# Side-chain variants of a minibinder against a UPF0033 domain-containing protein

The site on this UPF0033 domain-containing protein from Actinomycetes poses a problem of mixed chemistry. A hydrophobic patch of proline, phenylalanine, leucine and valine is bordered by lysine and arginine in one region and by glutamine and aspartate in another. A binder has to cover the nonpolar surface while accommodating these charged and polar neighbors. All structures and binding outcomes here come from computation, not experiment.

Target sequence: MGFITLPKRRPTVERQVPQNPSAAHADAEAQAPQTDSGATYRLDTIGQVCPFPLVEAKRAIEQIDRGDRLQIDFDCTQATDSIPAWAASAGHDVTEFRQLDAATWSITVQKG

Starting minibinder, 81 residues: GVARVIRRLEALPEEDTRERGRLMKRLRRAIRREVPDRRLRDLLVEVVESFLDMYPENRDDARALHQASRAIAAYIRRALQ

Here is the predicted structure of the unmutated complex.
């Protein structure tokens, strides 16, 4: 996103491979329930000032299915509080929250 | 209206976070009243509501709230051209 103006385009939502590859290969076994059944989409909001990472997250979560995950990468400090608060109030689950480096974070929200 | 509230937000001293919150609520109301296109109206309300969602936990971070409100003002001005 350009620094000068507000984004008019939506960040690209990228599908990511599930972390449990044995669940991805279990089509013939069917004996154990899969622990990671939803797709994970990445939303890159690095460079966007608050509250726009949250705005983009709200819009992106509407584009995925219940049970899917949205991994939101951001560098605005206020989103470390506002994204989890929004997710809880909207009925979604925060499944991962980590700091990527000194000024960037990643929060993964599973759509409820 | 919307333009007047934006001008007040832009003139507001950075440290006056209480008035910034009040002006954002007025901005939401002005958008609801004055923007006739439903899709644009709902988008702009969502942007302002995203500010209001972060506001209580960031009330004492005047620089962050000022930066956010400047970005929102620019976004809305561009959307209403």
């Amino acid at each position: 996103m350009g620094f000068i103006t507000l984004p008019k385009r939506r960040p690209t939502v990228e599908r990511q491979v599930p972390q449990n590859p044995s669940a991805a290969h279990a089509d013939a076994e069917a004996q154990a329930p899969q622990t990671d059944s939803g797709a994970t989409y990445r939303l890159d909001t690095i460079g966007q000032v608050c509250p726009f990472p949250l705005v983009e997250a709200k819009r992106a979560i509407e584009q995925i299915d219940r049970g899917d995950r949205l991994q939101i990468d951001f560098d605005c400090t206020q989103a470390t509080d506002s994204i989890p608060a929004w997710a809880a109030s909207a009925g979604h689950d925060v499944t991962e929250f980590r700091q990527l480096d000194a000024a960037t974070w990643s929060i993964t929200v599973q759509k409820g | 209206g919307v333009a007047r509230v934006i001008r007040r937000l832009e003139a507001l001293p950075e440290e006056d976070t209480r008035e910034r919150g009040r002006l954002m609520k007025r901005l939401r109301r002005a958008i609801r009243r004055e923007v006739p296109d439903r899709r644009l109206r709902d988008l702009l309300v969502e942007v302002v509501e995203s500010f209001l969602d972060m506001y209580p936990e960031n009330r004492d971070d005047a620089r962050a709230l000022h930066q956010a409100s400047r970005a929102i003002a620019a976004y809305i001005r561009r959307a209403l051209q």

The starting design engages the target mainly through helices 3 and 4. Binder V47, S50, M54, A71, I72 and Y75 cover the patch formed by target P51, F52, L54 and V55. Helix 3 also runs past target K58, R59 and D81, while the loop after it meets target Q78. Each variant is made from the running best and compared with it, beginning with this design.

## M54Q

M54Q, in helix 3, is predicted to impair binding and is not kept. The binder's methionine lies against target C50, P51 and Q78, whereas the glutamine variant cannot be placed reliably on the target. Glutamine has a similar length but ends in a polar amide, which is probably harder to bury against cysteine and proline than a thioether.

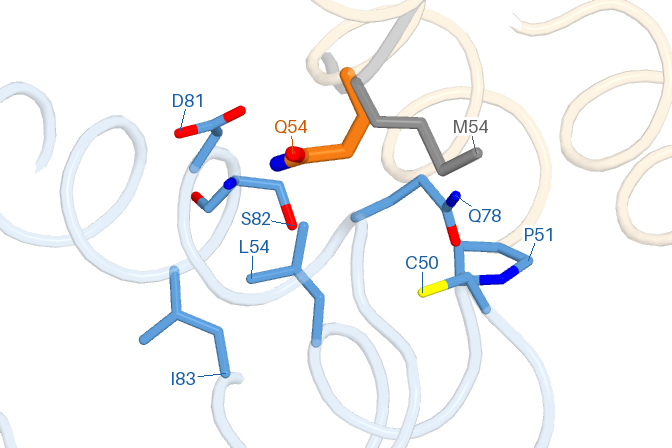
M54Q laid onto the earlier design's pose, with the old side chain in gray, the new one in orange and target residues, including C50, P51 and Q78, in blue. Only one of the repeated predictions is pictured each time, with dashes for its possible hydrogen bonds; the text follows the consensus of the predictions, so the two can differ.

## Y75W

In helix 4, Y75W is computed to be unfavorable. The tyrosine rests against target F52, pairing one aromatic side chain with another. Tryptophan is also aromatic, yet no dependable bound arrangement emerges for it. Its larger fused ring system may not fit the space that tyrosine occupies.

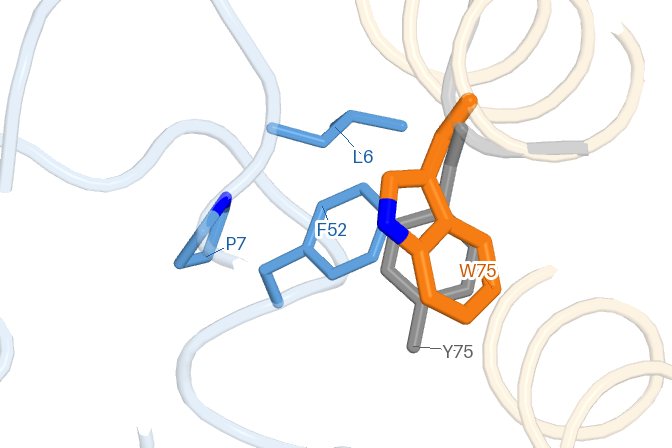
Y75W laid onto the earlier design's pose, with target L6, P7 and F52.

## A64T

A64T leaves predicted binding essentially unchanged, so the running best keeps alanine. This helix 4 residue sits against target Q78, and threonine only grazes the same glutamine. The added hydroxyl and methyl groups appear to be tolerated without finding a useful partner.

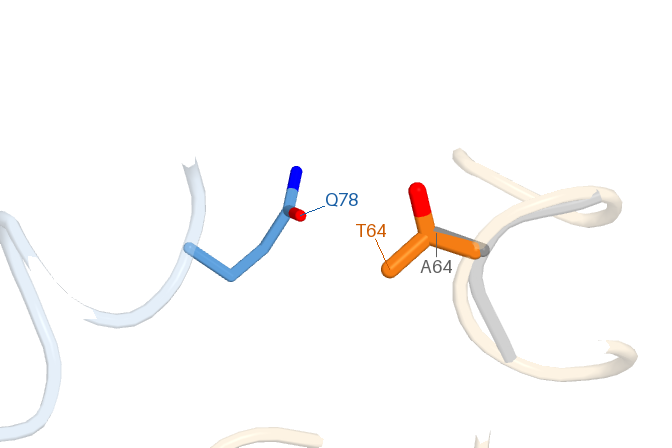
A64T beside target Q78, with the old binder laid onto the new pose.

## F51L

The helix 3 mutation F51L is predicted to impair binding. Binder F51 makes only marginal contact with target P51, yet the leucine variant has no well-defined placement on the target. So slight a contact does not explain the loss. One possibility is that the ring supports the binder's own helical packing.

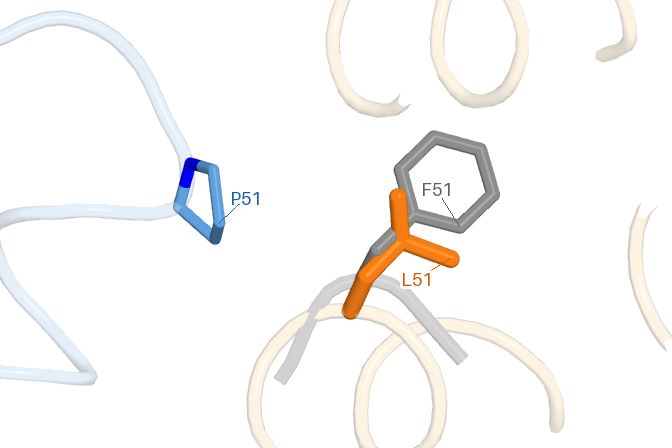
Binder mutation F51L next to target P51.

## A71L

A71L, in helix 4, is computed to be unfavorable. The alanine methyl group lies against the ring of target F52, and with leucine the modelled complex becomes uncertain. The helix probably approaches the target too closely here to admit a longer side chain.

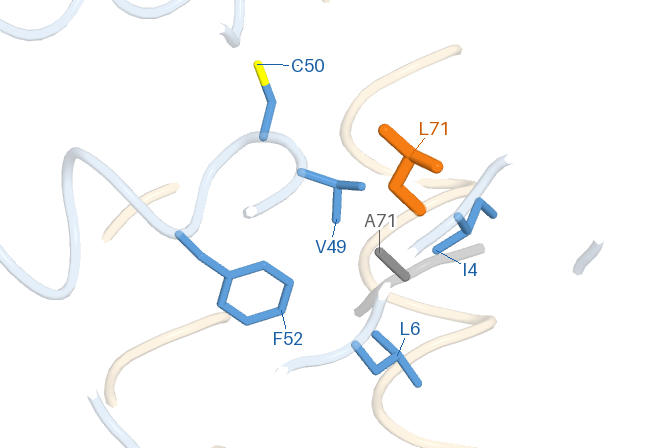
A71L with target I4, L6, V49, C50 and F52.

## A74V

Predicted binding stays about the same with A74V, and the mutation is not carried forward. The alanine, in helix 4, brushes target L6, while valine has no consistent target partner. The position seems peripheral enough for a modest increase in size to matter little.

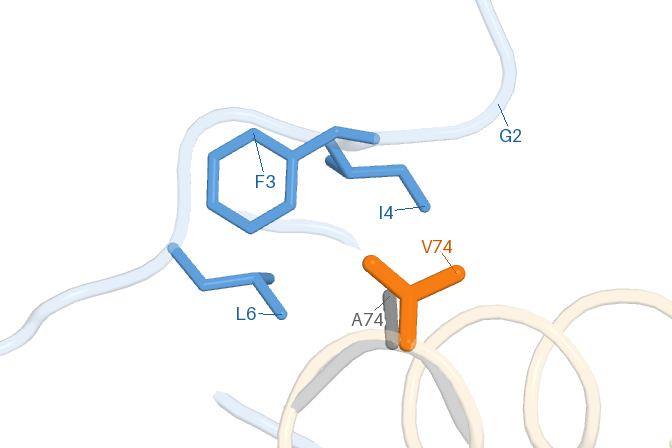
A74V with target G2, F3, I4 and L6.

## Q67F

Q67F is predicted to impair binding. The helix 4 glutamine has no persistent contact with the target, and the phenylalanine variant yields no trustworthy bound structure, so the contacts offer no explanation. A bulky ring might crowd the nearby interface or be left exposed to water.

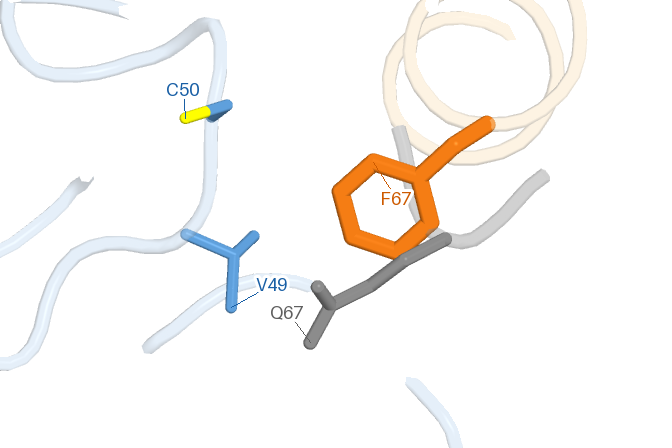
Q67F with target V49 and C50.

## E46W

The computed effect of E46W, in helix 3, is unfavorable. The glutamate lies along target K58, although it is binder D53 that forms the salt bridge with this lysine. How the tryptophan variant would sit is unresolved. Its broad, rigid indole may be difficult to accommodate beside the lysine.

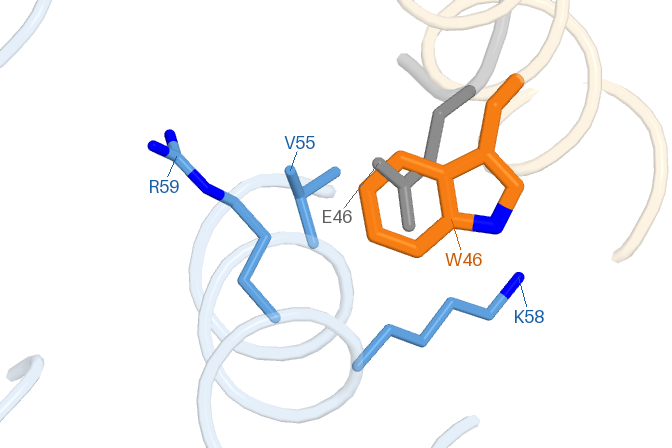
E46W with target V55, K58 and R59.

## A71F

A71F is predicted to impair binding, leaving the starting design as the running best. Phenylalanine could in principle turn alanine's contact with target F52 into an aromatic pairing, but the variant finds no reliable binding geometry. As with leucine at this position, lack of room is the likely cause.

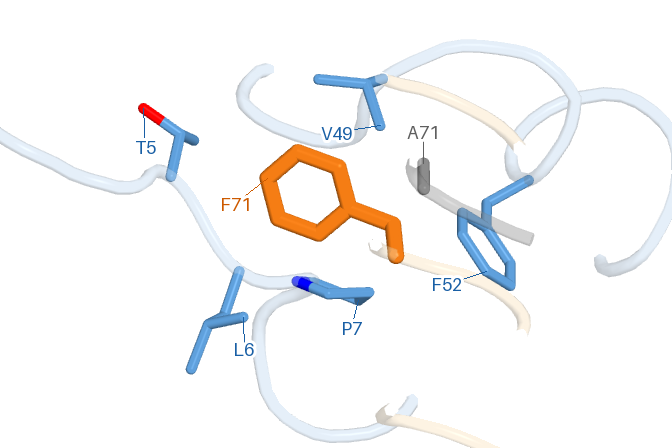
A71F with target residues including L6, V49 and F52.

## E46L

E46L is predicted to improve binding by a large margin and becomes the running best. Leucine keeps the contact that glutamate makes with target K58 and also reaches target R59.

Although both target residues are positively charged, their charges sit at the ends of hydrocarbon chains. Leucine probably covers these nonpolar stretches without the cost of stripping water from a carboxylate. Taken with E46W, the result suggests that hydrophobicity helps here only when size and shape also fit.

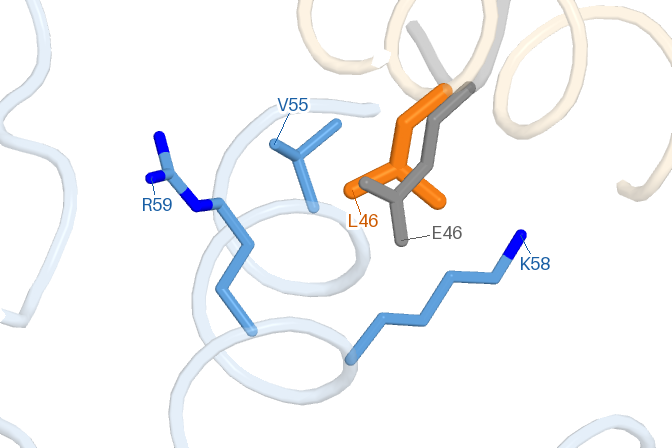
E46L with target V55, K58 and R59.

## A64H

Added to the E46L design, A64H is computed to be unfavorable and is dropped. Histidine preserves alanine's contact with target Q78 and adds a hydrogen bond to it, so the contacts alone do not account for the result. The cost of fitting and partly burying a polar ring may outweigh that bond, which would agree with the tolerance of the smaller threonine.

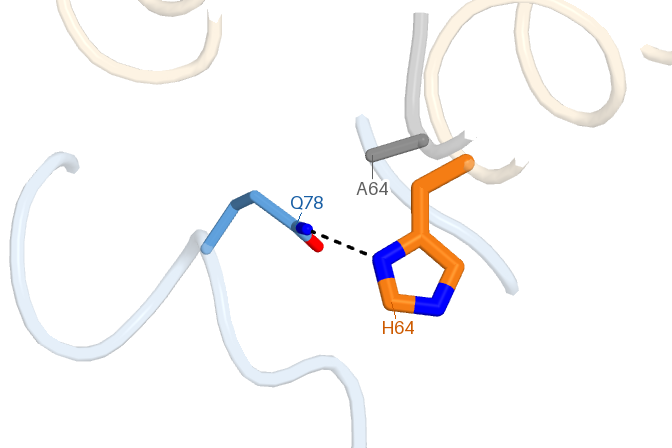
A64H beside target Q78.

## A71I

A71I is predicted to impair binding severely. Isoleucine still meets target F52, as alanine does, and extends to target V49, but wider contact need not mean a better fit. Its branched side chain may hold helix 4 away from the surface. Leucine, phenylalanine and isoleucine all fare worse than alanine, consistent with a tight limit on size.

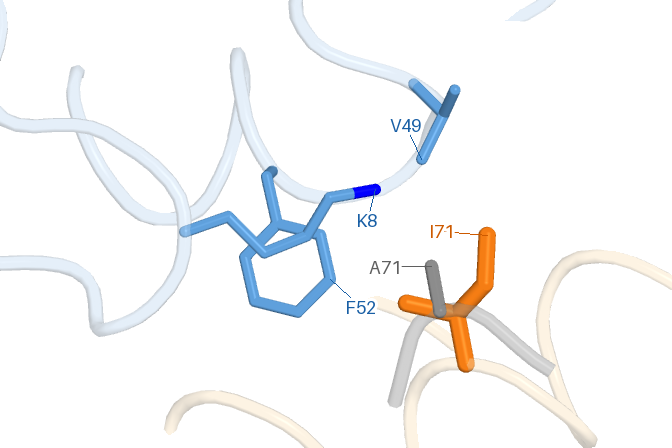
A71I with target K8, V49 and F52.

## E49V

In helix 3, E49V is computed to be unfavorable. Glutamate and valine each make only glancing contact with target K58, leaving no clear explanation at the interface. The mutation may remove a longer-range attraction to the basic residues, or valine's low helix propensity may destabilize the binder.

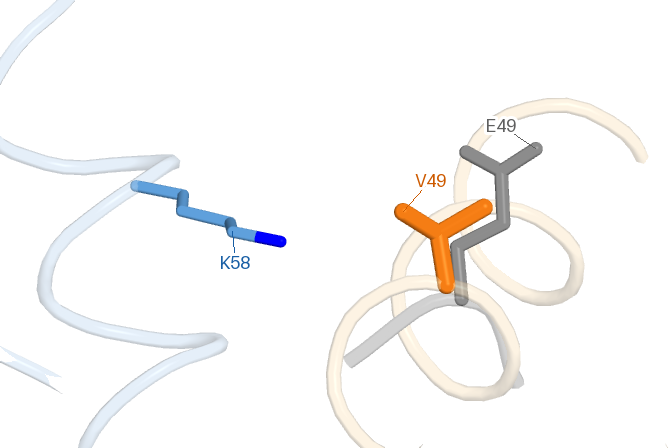
E49V near target K58.

## L43F

L43F is predicted to impair binding, and leucine stays. This helix 3 residue lies against target R59, and phenylalanine retains that contact while also touching target V55. The added contact does not explain a loss, but the rigid ring may disturb the fit of neighboring binder L46 and V47.

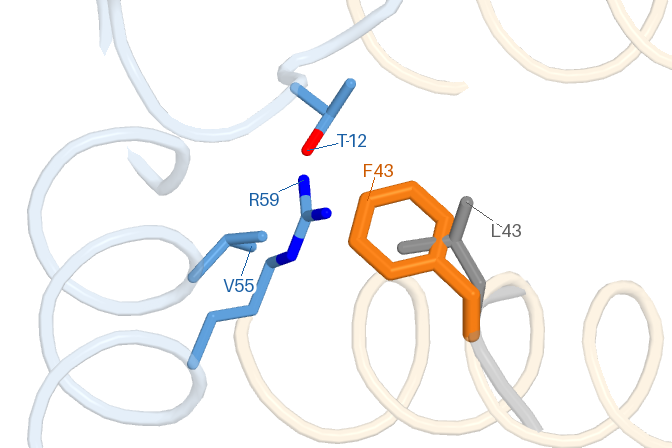
L43F with target T12, V55 and R59, the old binder laid onto the new pose.

## I72V

The helix 4 mutation I72V is computed to be favorable and joins E46L in the running best. Valine is shorter than isoleucine by one carbon but contacts the same target residues, P51 and F52. Elsewhere, binder L46 gains a contact with target V55. Trimming the side chain may therefore let the binder settle more closely over the hydrophobic patch.

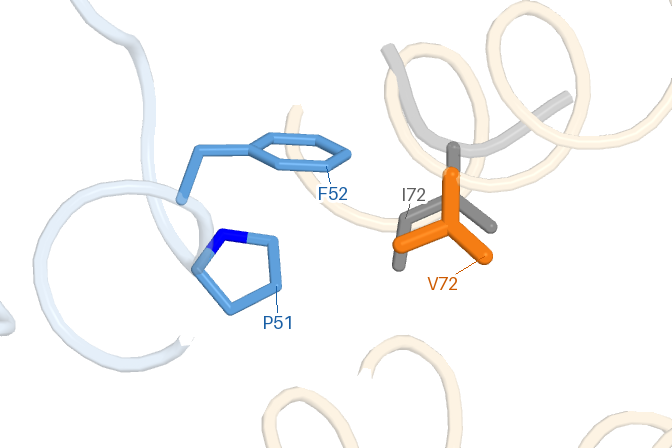
I72V with target P51 and F52.

## L43R

L43R is computed to be strongly unfavorable and is not retained. Leucine offers target R59 an uncharged surface, whereas the arginine variant cannot be positioned with any certainty. Repulsion between the two arginines is a plausible cause. Together with L43F, this points to a preference for a medium-sized aliphatic residue.

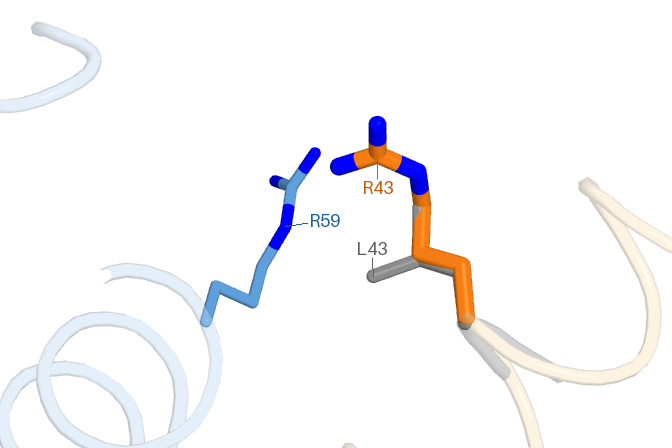
L43R laid onto the earlier design's pose, with target R59.

## E57L

E57L, in helix 3, is predicted to improve binding and is carried into the running best. The glutamate lies against target D81, bringing two negative charges close together. Leucine maintains contact with D81 and extends it to target S82. Relief of charge repulsion and added packing probably both contribute, although this mutation cannot separate them.

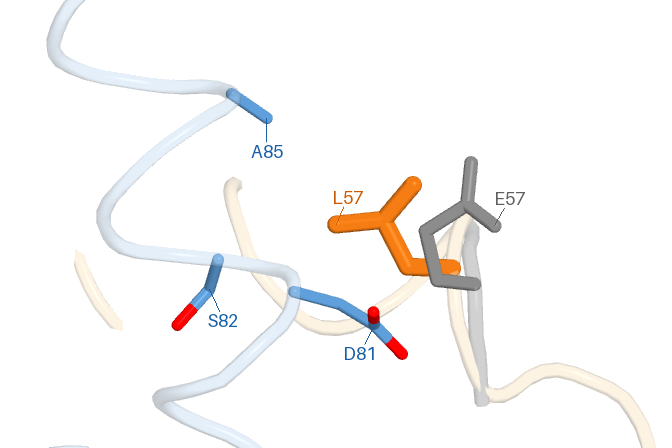
E57L with target D81, S82 and A85.

## The design carrying E46L, E57L and I72V

The best design of the series combines E46L, E57L and I72V. Its predicted binding is far better than that of the starting design, and its interface is modelled with confidence.

Final sequence: GVARVIRRLEALPEEDTRERGRLMKRLRRAIRREVPDRRLRDLLVLVVESFLDMYPLNRDDARALHQASRAVAAYIRRALQ

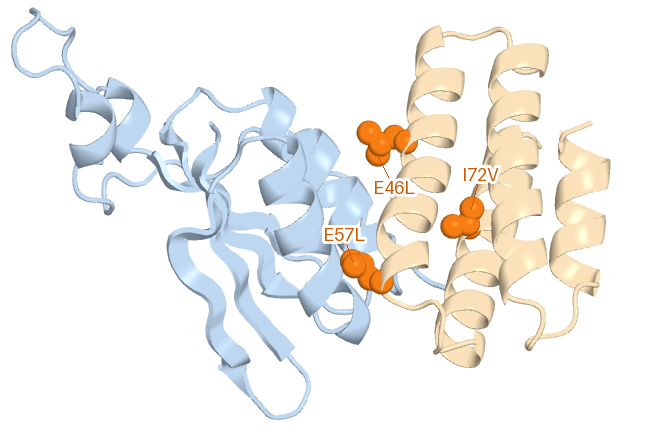
The whole final complex, with the target in pale blue, the binder in pale orange and the side chains introduced by E46L, E57L and I72V as orange spheres.

## What the predictions favor at this site

Over the hydrophobic patch, the predictions favor a close fit with little extra bulk. Binder V47 covers target F52 and V55, binder M54 covers target C50 and P51, and binder A71 and Y75 meet target F52. Methionine is preferred to glutamine at binder position 54, tyrosine to tryptophan at 75, and alanine to every larger residue tried at 71. Valine is preferred to isoleucine at 72, where its contact in the final model is with target P51. Binder F51 is worth keeping despite its slight contact.

Along the charged borders, leucine is favored at binder position 43 against target R59, at 46 against target V55, K58 and R59, and at 57 against target D81 and S82. The charged tip of target K58 still has polar partners, a hydrogen bond from binder S50 and a salt bridge with binder D53, although these positions, like binder V47, are not varied. Near target Q78, which binder M54 and N58 also contact, a small residue at binder position 64 is sufficient.

The predictions argue against placing like charges opposite target R59 or D81, introducing the tested ring side chains at binder positions 43, 46, 64, 67 and 71, or exchanging binder E49 for valine. An added contact or hydrogen bond does not by itself improve computed binding. The favored binder is compact where helix 4 approaches target P51 and F52, with medium-sized aliphatic side chains along helix 3 and polar partners retained for target K58.